Mutations in a nanobody designed against a gammaproteobacterial thioredoxin

The starting design was a 119-residue nanobody that sat on the thioredoxin mainly through its CDR3 loop, with support from framework residues. All structures and binding effects described here came from computation, not measurement.

Target sequence: MGIDGERYISGDNMKSLLKFEADWCGPCQQLKPIVKQHISDHPDVVLDTVNVDDPQRADLVVEHGVRAIPTLVLLEDGEVKARHQSTLPAPQLDVFVSQ

Starting nanobody sequence: QVQLQESGGGLVQAGGSLRLSCAASGISISGNVLAWYRQTPGKQRERIAIIYSDGSTDYVDSVKGRFTISRDDAKNTMYLQMNSLIPEDTAVYYCNLRGQLKFMAELFWGRGTQVTVSS

Predicted starting complex, target first:
């Protein structure tokens, strides 16, 4: 089979973590170092931090129905796998992202 | 149960004024951040004014100098004074409260009030 290749895979086969937050959000500040450490330990996970006050990201806030922050949305290949509202400790973040 | 109720919308001629109110129940506005948003059909909600717990404010350029956000924590109510209205201000106006809880902050929204500015 020469170059009758596989179908291309659009985008990466990867996990993405959307983190919805705002500067005025106290619990969001608690979550920052926890997520930073997790991403450092798992470079295959792509973090996208979405400020809910950023008008250029308003579509994402609506799309994911964000009513509380911090909110984490786990995506794999662009599909929502899990959602979590509130800050959480590192072991719970590890479980959440491992899904 | 947290509720936000906007009032004061309606039809007004260009150059006119309106004052919107947002009464909160089930949560104290004291210590929390509040904002006014507006939305025209087919567009995203736009935050036009924000007022912080310390009373400081910020506005988008399109309303600066014409609109004034204020709060009365004793009455549990936020206001938007809208002066020198233009047809481009026609929108549904929403109040928003950023409630601080122990493990998260919750975004509460009112149902909206229509403002229509005729030329």
């Amino acid at each position: 089979m020469g170059i009758d290749g596989e179908r291309y895979i659009s985008g990466d086969n990867m996990k993405s973590l959307l983190k919805f937050e705002a500067d005025w959000c106290g619990p969001c500040q608690q979550l920052k170092p926890i997520v930073k450490q997790h991403i450092s330990d798992h470079p295959d996970v792509v973090l996208d931090t979405v400020n809910v006050d950023d008008p250029q990201r308003a579509d994402l806030v609506v799309e994911h129905g964000v009513r509380a922050i911090p909110t984490l949305v786990l995506l794999e290949d662009g599909e929502v796998k899990a959602r979590h509202q509130s800050t959480l400790p590192a072991p719970q973040l590890d479980v959440f992202v491992s899904q | 149960q947290v509720q936000l109720q906007e009032s004061g919308g309606g039809l007004v001629q260009a150059g006119g004024s309106l004052r919107l109110s947002c009464a909160a129940s089930g949560i104290s506005i004291s210590g929390n951040v509040l904002a006014w948003y507006r939305q025209t059909p087919g567009k995203q909600r736009e935050r036009i004014a924000i007022i912080y717990s310390d009373g400081s404010t910020d506005y988008v350029d399109s309303v600066k100098g014409r609109f004034t956000i204020s709060r009365d924590d004793a009455k549990n109510t936020m206001y938007l004074q809208m002066n020198s209205l233009i047809p481009e201000d026609t929108a549904v106006y929403y109040c928003n409260l950023r409630g601080q809880l122990k493990f998260m902050a919750e975004l509460f929204w009112g149902r909206g009030t229509q403002v229509t500015v005729s030329s």

Numbering is sequential along each chain, not by an antibody scheme. Binder CDR3 residues Phe103, Ala105 and Leu107 made backbone-to-backbone hydrogen bonds with target Thr87, Ile69 and Arg67, respectively. Binder Arg98, Ala105 and Leu107 lay against target Trp24, while Arg98 and framework Arg47 formed salt bridges with target Asp53. All mutations were in the binder, and each variant was built from and compared with the incumbent, the best design up to that point.

Variant 1 carried E106Q and L107P. Glu106 had grazed target Arg67 and Ala68, and Leu107 had rested on target Trp24. The pair was a clear loser for predicted binding, by a wide margin. No reliable pose emerged. Proline lacks an amide hydrogen and restricts the backbone, so it may have disrupted the pairing with target Arg67.

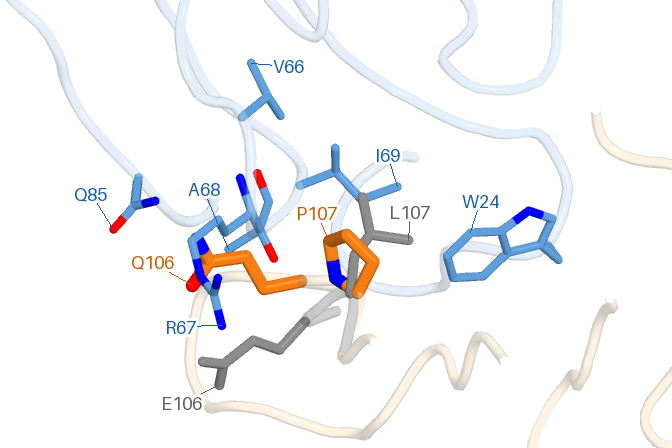
L107P and E106Q overlaid on the incumbent's pose near target Trp24, Arg67 and Ala68, with old side chains gray, new ones orange and target residues blue. Dashes in these pictures mark polar contacts in a single prediction; the discussion ignores those that don't recur across predictions.

Variant 2 combined K102P, at a residue skimming target Pro27, with L107F, at the leucine on target Trp24. The prediction flagged a possible large affinity gain, and both mutations were carried forward. Phe107 kept the backbone bond and packed against target Val52, Arg67 and Ile69, while Pro102 stayed peripheral. Binder Val33 now met target Trp24, Gln44 met target Val62, and Arg47 bonded to the backbone of target Asp53. The larger ring probably filled a hydrophobic patch better, although proline may also have helped by stiffening the loop.

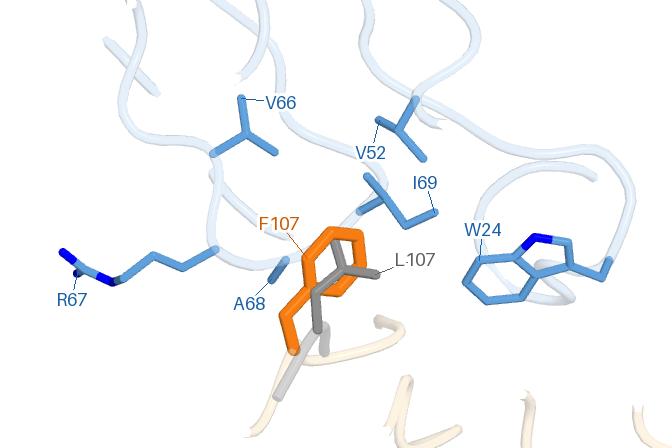
L107F among target Trp24, Val52, Arg67 and Ile69.

Variant 3 carried I50V, R98S, F103P and E106L. Ile50 had brushed target Asp53, Arg98 had paired with it, Phe103 had rested on target Thr87, and Glu106 had been marginal. With these in place, the binder was predicted to fall far short of the incumbent. Ser98 still touched target Trp24 but lost the salt bridge, a plausible cost, and Val50 made no lasting contact. Pro103 kept its backbone bond and packed on target Ser86, and Leu106 reached target Ala68, but the recently gained contacts of binder Val33, Gln44 and Arg47 disappeared.

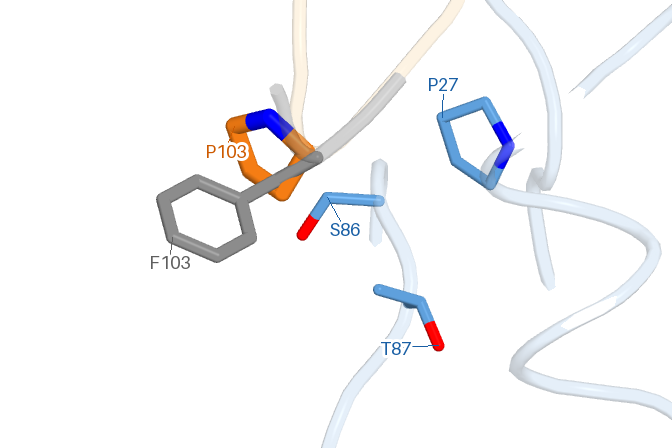
F103P beside target Pro27, Ser86 and Thr87.

Variant 4 introduced P102L, at the edge near target Pro27, and A105K, where alanine had sat against target Trp24 and bonded to target Ile69. Modelled binding appeared greatly diminished. The complex could not be placed with confidence. A long, charged lysine probably fitted poorly where a methyl group had been enough.

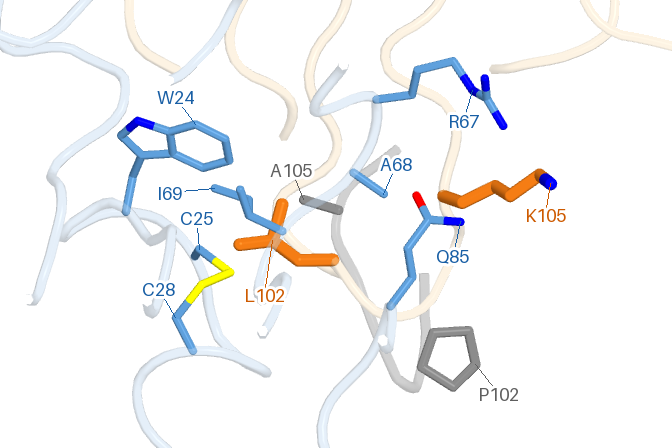
P102L and A105K overlaid on the incumbent's pose near target Trp24, Cys25 and Ile69.

Variant 5 paired L101G, at a residue just reaching target Pro27, with F107L, which removed the ring from target Val52, Arg67 and Ile69. In the model, this mutant looked like a large step backward. Gly101 remained peripheral. Leu107 kept its backbone bond and touched target Trp24 and Arg67, but missed Val52 and Ile69. The added contacts of binder Val33, Gln44 and Arg47 vanished too, suggesting that phenylalanine helped seat the whole nanobody.

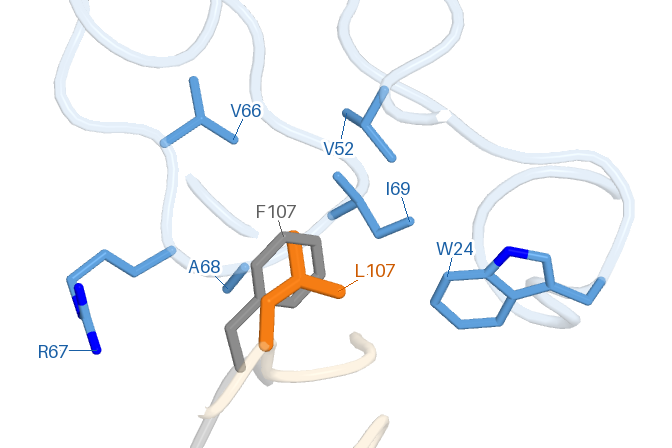
F107L among target Trp24, Val52, Arg67 and Ile69.

Variant 6 carried P102L, M104L, A105F and F107Q. Pro102 had bordered target Pro27, Met104 had covered target Ala68 and Ser86, Ala105 had met target Trp24, and Phe107 had occupied the patch by target Ile69. This binder greatly underperformed the incumbent in predicted binding. It had no dependable pose. Crowding at position 105 and a polar amide at 107 were both plausible causes.

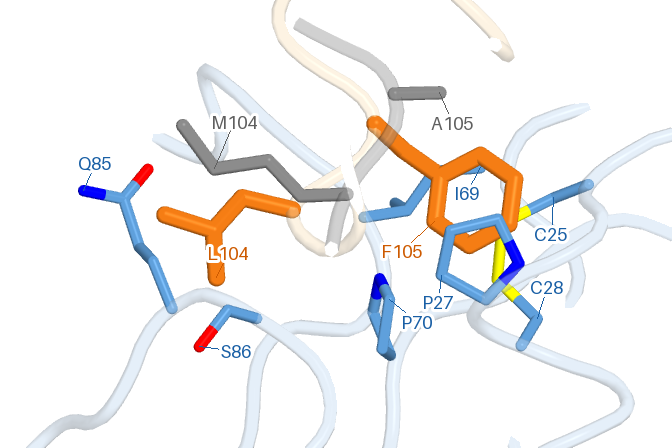
A105F and M104L overlaid on the incumbent's pose near target Cys25, Ile69, Pro70 and Ser86.

Variant 7 combined Y52D, at a CDR2 tyrosine lying on target Trp24, with F103L, at the residue against target Thr87. The combination was expected to lose heavily on binding. Leu103 preserved both the packing and the backbone bond, whereas binder Asp52 had no stable contact, and binder Met104 left target Ala68. Replacing an aromatic neighbor of the tryptophan with a short, charged group seemed the likelier cause.

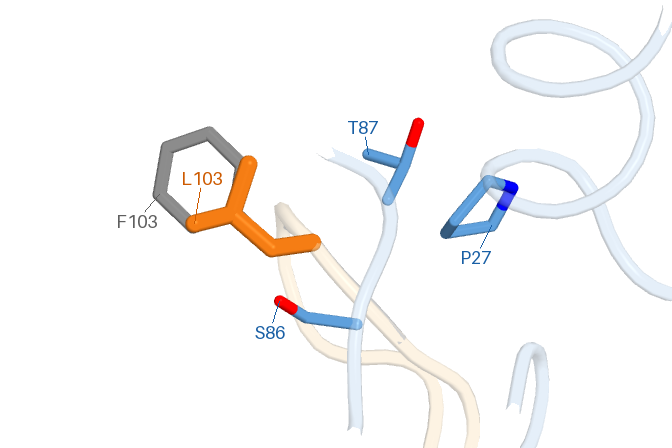
F103L beside target Pro27, Ser86 and Thr87.

Variant 8 carried Q100Y and F107Q. Gln100 had leaned on target Trp24 and hydrogen-bonded to its backbone, while Phe107 had packed on target Val52, Arg67 and Ile69. The calculation pointed to a possible large affinity loss. No credible pose was obtained. Glutamine was probably a poor match for the nonpolar patch, although the tyrosine's share could not be separated.

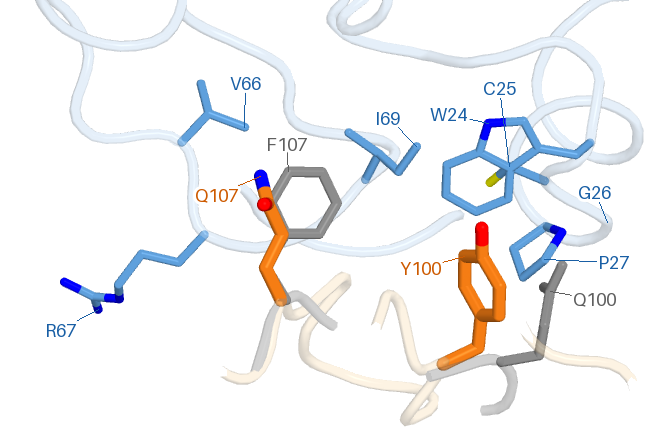
Q100Y and F107Q overlaid on the incumbent's pose near target Trp24, Gly26, Arg67 and Ile69.

Variant 9 introduced V33I, L101R, P102R and F107S. Val33 in CDR1 had touched target Trp24, Leu101 and Pro102 had skirted target Pro27, and Phe107 had lain against target Ile69. So mutated, the binder was predicted to trail the incumbent badly. Ile33 lost its contact, and the arginines stayed at the rim. Ser107 touched only target Trp24 and lost the backbone bond, while binder Arg47 lost its salt bridge to target Asp53. Serine was probably too small to anchor this end of the loop.

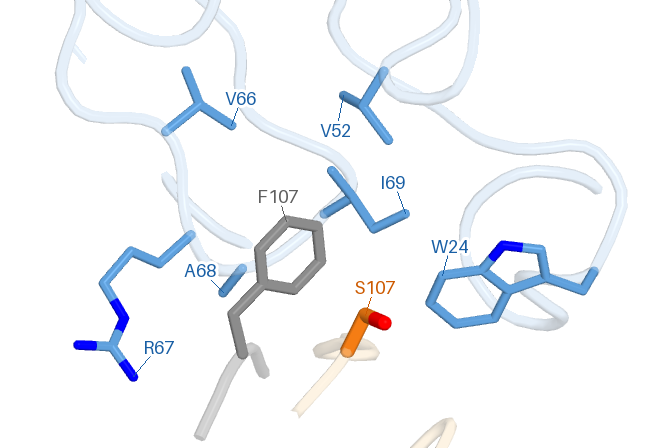
F107S among target Trp24, Val52, Arg67 and Ile69.

Variant 10 carried Y52F, Q100L, M104P and F107L. Tyr52 and Gln100 had both contacted target Trp24, Met104 had lain on target Ala68 and Ser86, and Phe107 had reached target Val52 and Ile69. In their presence, computed binding appeared sharply weakened. The pose was too uncertain to read. Proline between the backbone-bonded binder positions 103 and 105 may have distorted the loop, on top of the loss of the ring at 107.

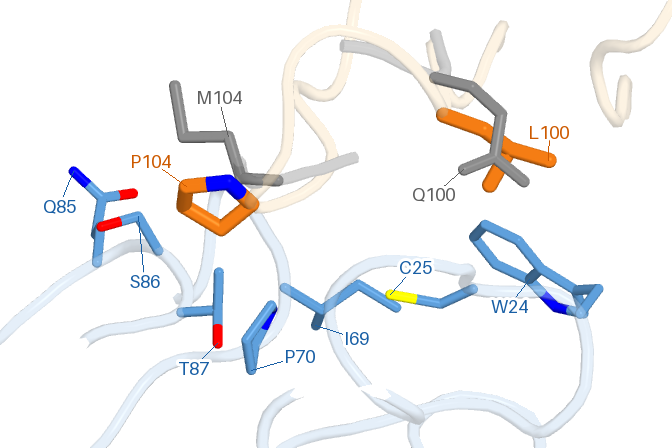
M104P and Q100L overlaid on the incumbent's pose near target Trp24, Ile69, Ser86 and Thr87.

Variant 11 moved a hydroxyl group, with Y52F at the tyrosine on target Trp24 and F107Y at the ring on target Val52, Arg67 and Ile69. This mutant looked like a step backward in predicted binding. Phe52 made no consistent contact. Tyr107 hydrogen-bonded to and packed on target Trp24 and Asp53, giving up the former packing and the backbone bond to target Arg67. The hydroxyl apparently drew the ring toward polar partners, and the new bonds did not offset the variant's losses.

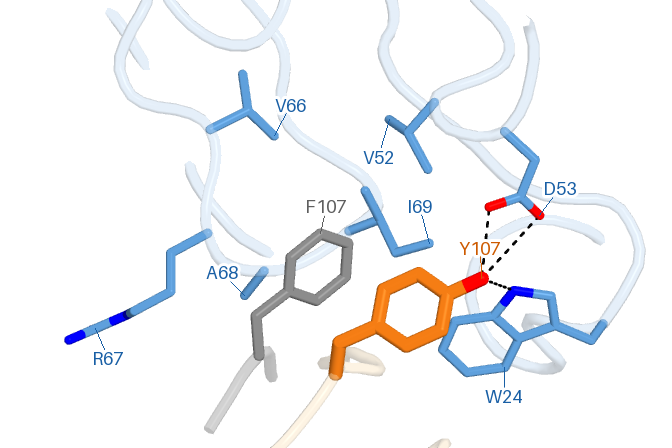
F107Y among target Trp24, Asp53, Arg67 and Ile69.

Variant 12 rewrote a stretch of CDR3 with Q100M, L101G, P102K and F103Y. Gln100 had bonded to target Trp24, the next two residues had grazed target Pro27, and Phe103 had rested on target Thr87. The resulting binder performed far below the incumbent in modelled binding. No trustworthy pose was available to explain this. Adding glycine while removing proline may have left the loop too flexible.

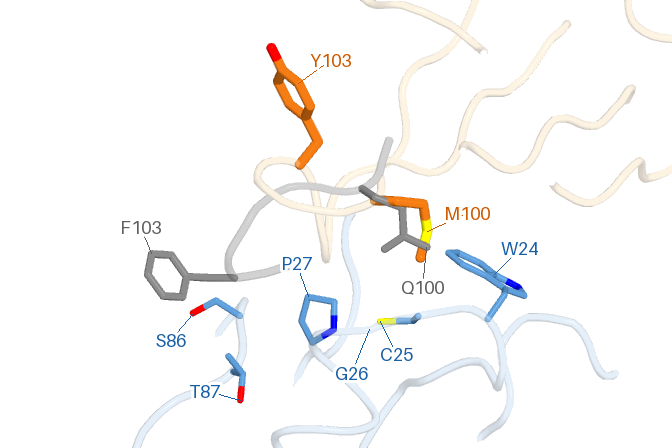
Q100M and F103Y overlaid on the incumbent's pose near target Trp24, Pro27 and Thr87.

Variant 13 carried D54G, Q100L, F103Y and M104F. Asp54 had made no lasting contact, Gln100 had bonded to target Trp24, Phe103 had met target Thr87, and Met104 had spanned target Ala68 and Ser86. The set was a loser for predicted binding. Gly54 stayed out of contact, Leu100 packed on Trp24 without the hydrogen bond, and Tyr103 behaved like its predecessor. Phe104 kept Ser86 but lost Ala68, perhaps because a rigid ring followed this surface less well than methionine.

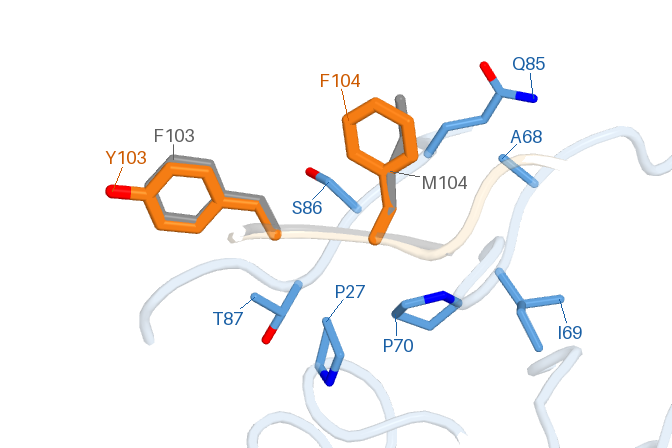
M104F and F103Y near target Ala68, Ser86 and Thr87.

Variant 14 combined Q100R, L101S, M104A and E106R. Gln100 had engaged target Trp24 and Met104 target Ala68 and Ser86, while Leu101 and Glu106 had only skimmed the target. The prediction raised a flag for a possible steep drop in affinity. No pose was well supported. Alanine would have offered less packing, and Arg106 may have been repelled by target Arg67.

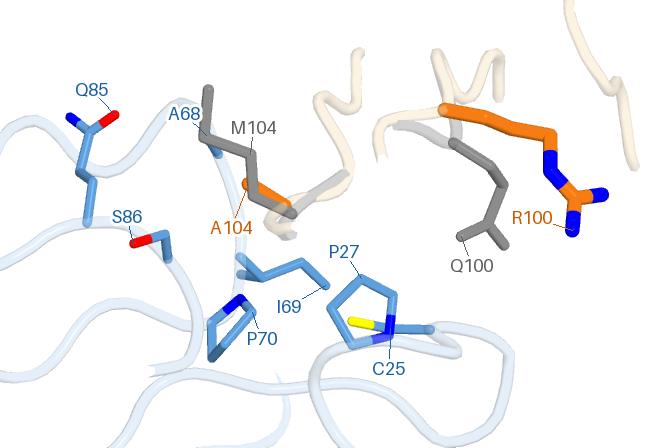
M104A and Q100R near target Cys25, Pro27, Ala68 and Ser86.

Variant 15 carried S53I, Q100L, L101G and F103Y. Binder Ser53 had made no stable contact, Gln100 had bonded to target Trp24, Leu101 had grazed target Pro27, and Phe103 had packed on target Thr87. With these in place, the binder was predicted to outperform the incumbent, and all four were carried forward. Ile53 stayed off the interface, Leu100 only brushed target Trp24 and Cys25, Gly101 remained marginal, and Tyr103 kept just the backbone bond. The contacts did not explain the gain. Three of these mutations had also appeared in losing variants, so their value could not be read from those results alone.

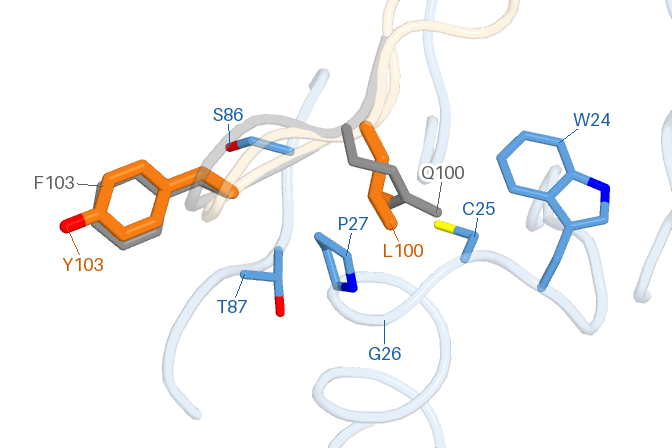
F103Y and Q100L near target Trp24, Cys25 and Thr87.

Variant 16 introduced L100Y, at the light contact with target Trp24 and Cys25, and Y103K, at the residue bonded to target Thr87. Predicted binding appeared much reduced. Tyr100 packed on both of its target neighbors and bonded to the Trp24 backbone, and Lys103 kept its backbone bond, but binder Arg47 lost its hydrogen bond to the backbone of target Asp53. These changes hardly accounted for so large a loss, and added contact evidently did not ensure a better prediction.

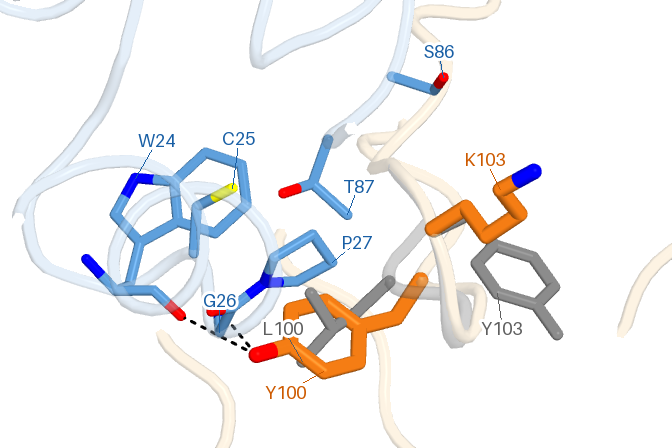
Y103K and L100Y near target Trp24, Cys25 and Thr87.

Variant 17 carried L100R, Y103L, M104F and F107M. Leu100 had brushed target Trp24, Tyr103 had bonded to target Thr87, Met104 had covered target Ala68 and Ser86, and Phe107 had packed on target Arg67 and Ile69. Computationally, the mutant looked like a major setback. Its placement was unreliable. Swapping ring and flexible chain between positions 104 and 107 may have suited neither site.

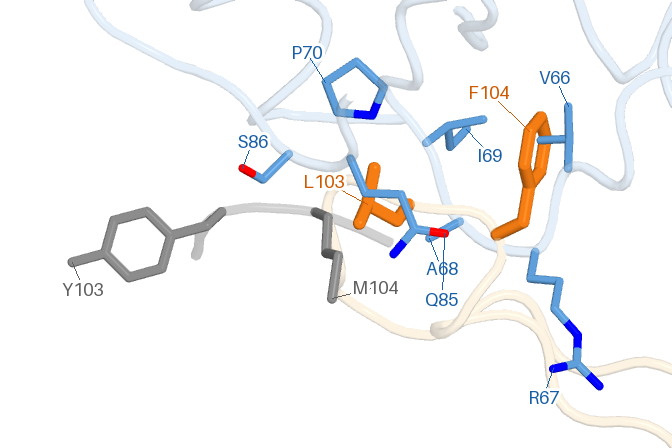
M104F and Y103L overlaid on the incumbent's pose near target Ala68, Pro70 and Ser86.

Variant 18 combined M104F, A105F, E106Q and F107Y, changing the stretch that had run from target Ser86 past Trp24 and Ala68 to Arg67 and Ile69. This binder greatly underperformed the incumbent in expected binding. No convincing pose was found. Extra bulk at positions 104 and 105 may have kept the loop's backbone from reaching the target.

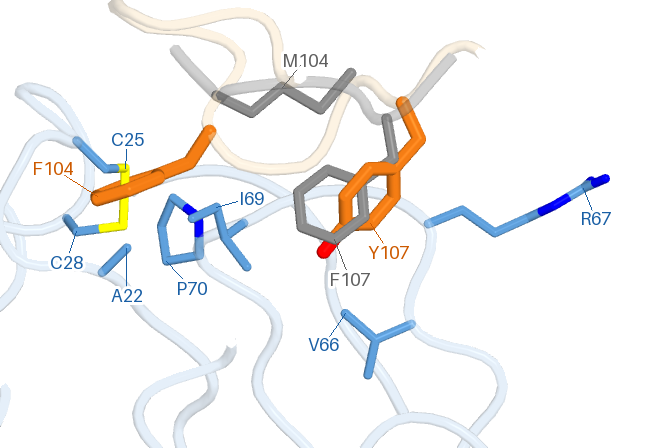
M104F and F107Y overlaid on the incumbent's pose near target Cys25, Arg67, Ile69 and Pro70.

The best design overall was variant 15, which differed from the start by S53I, Q100L, L101G, K102P, F103Y and L107F. It was predicted to bind far better than the starting design, with a confidently modelled interface.

Final nanobody sequence: QVQLQESGGGLVQAGGSLRLSCAASGISISGNVLAWYRQTPGKQRERIAIIYIDGSTDYVDSVKGRFTISRDDAKNTMYLQMNSLIPEDTAVYYCNLRGLGPYMAEFFWGRGTQVTVSS

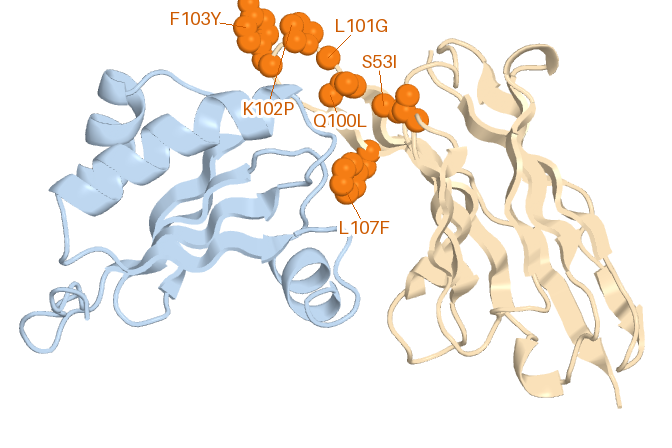
The whole final complex, with the target pale blue, the binder pale orange and side chains that differ from the start as orange spheres.

The predictions favored a binder whose CDR3 backbone paired with target Thr87, Ile69 and Arg67 through positions 103, 105 and 107. They favored phenylalanine at 107 against target Arg67 and Ile69, a small alanine at 105, and flexible methionine at 104 over target Ala68 and Ser86. Target Trp24 was best surrounded by binder Val33, Tyr52, Arg98 and Ala105, with binder Arg47 and Arg98 countering the charge of target Asp53 and binder Gln44 resting on target Asp59 and Val62. Binder positions 100 to 102 made little contact in the best design and may have mattered more for loop shape. The predictions disfavored variants with a smaller or more polar residue at 107, bulk at 105, any tested replacement at 52 or 104, or loss of the arginine at 98. Because every variant changed several residues together, these preferences remained inferences.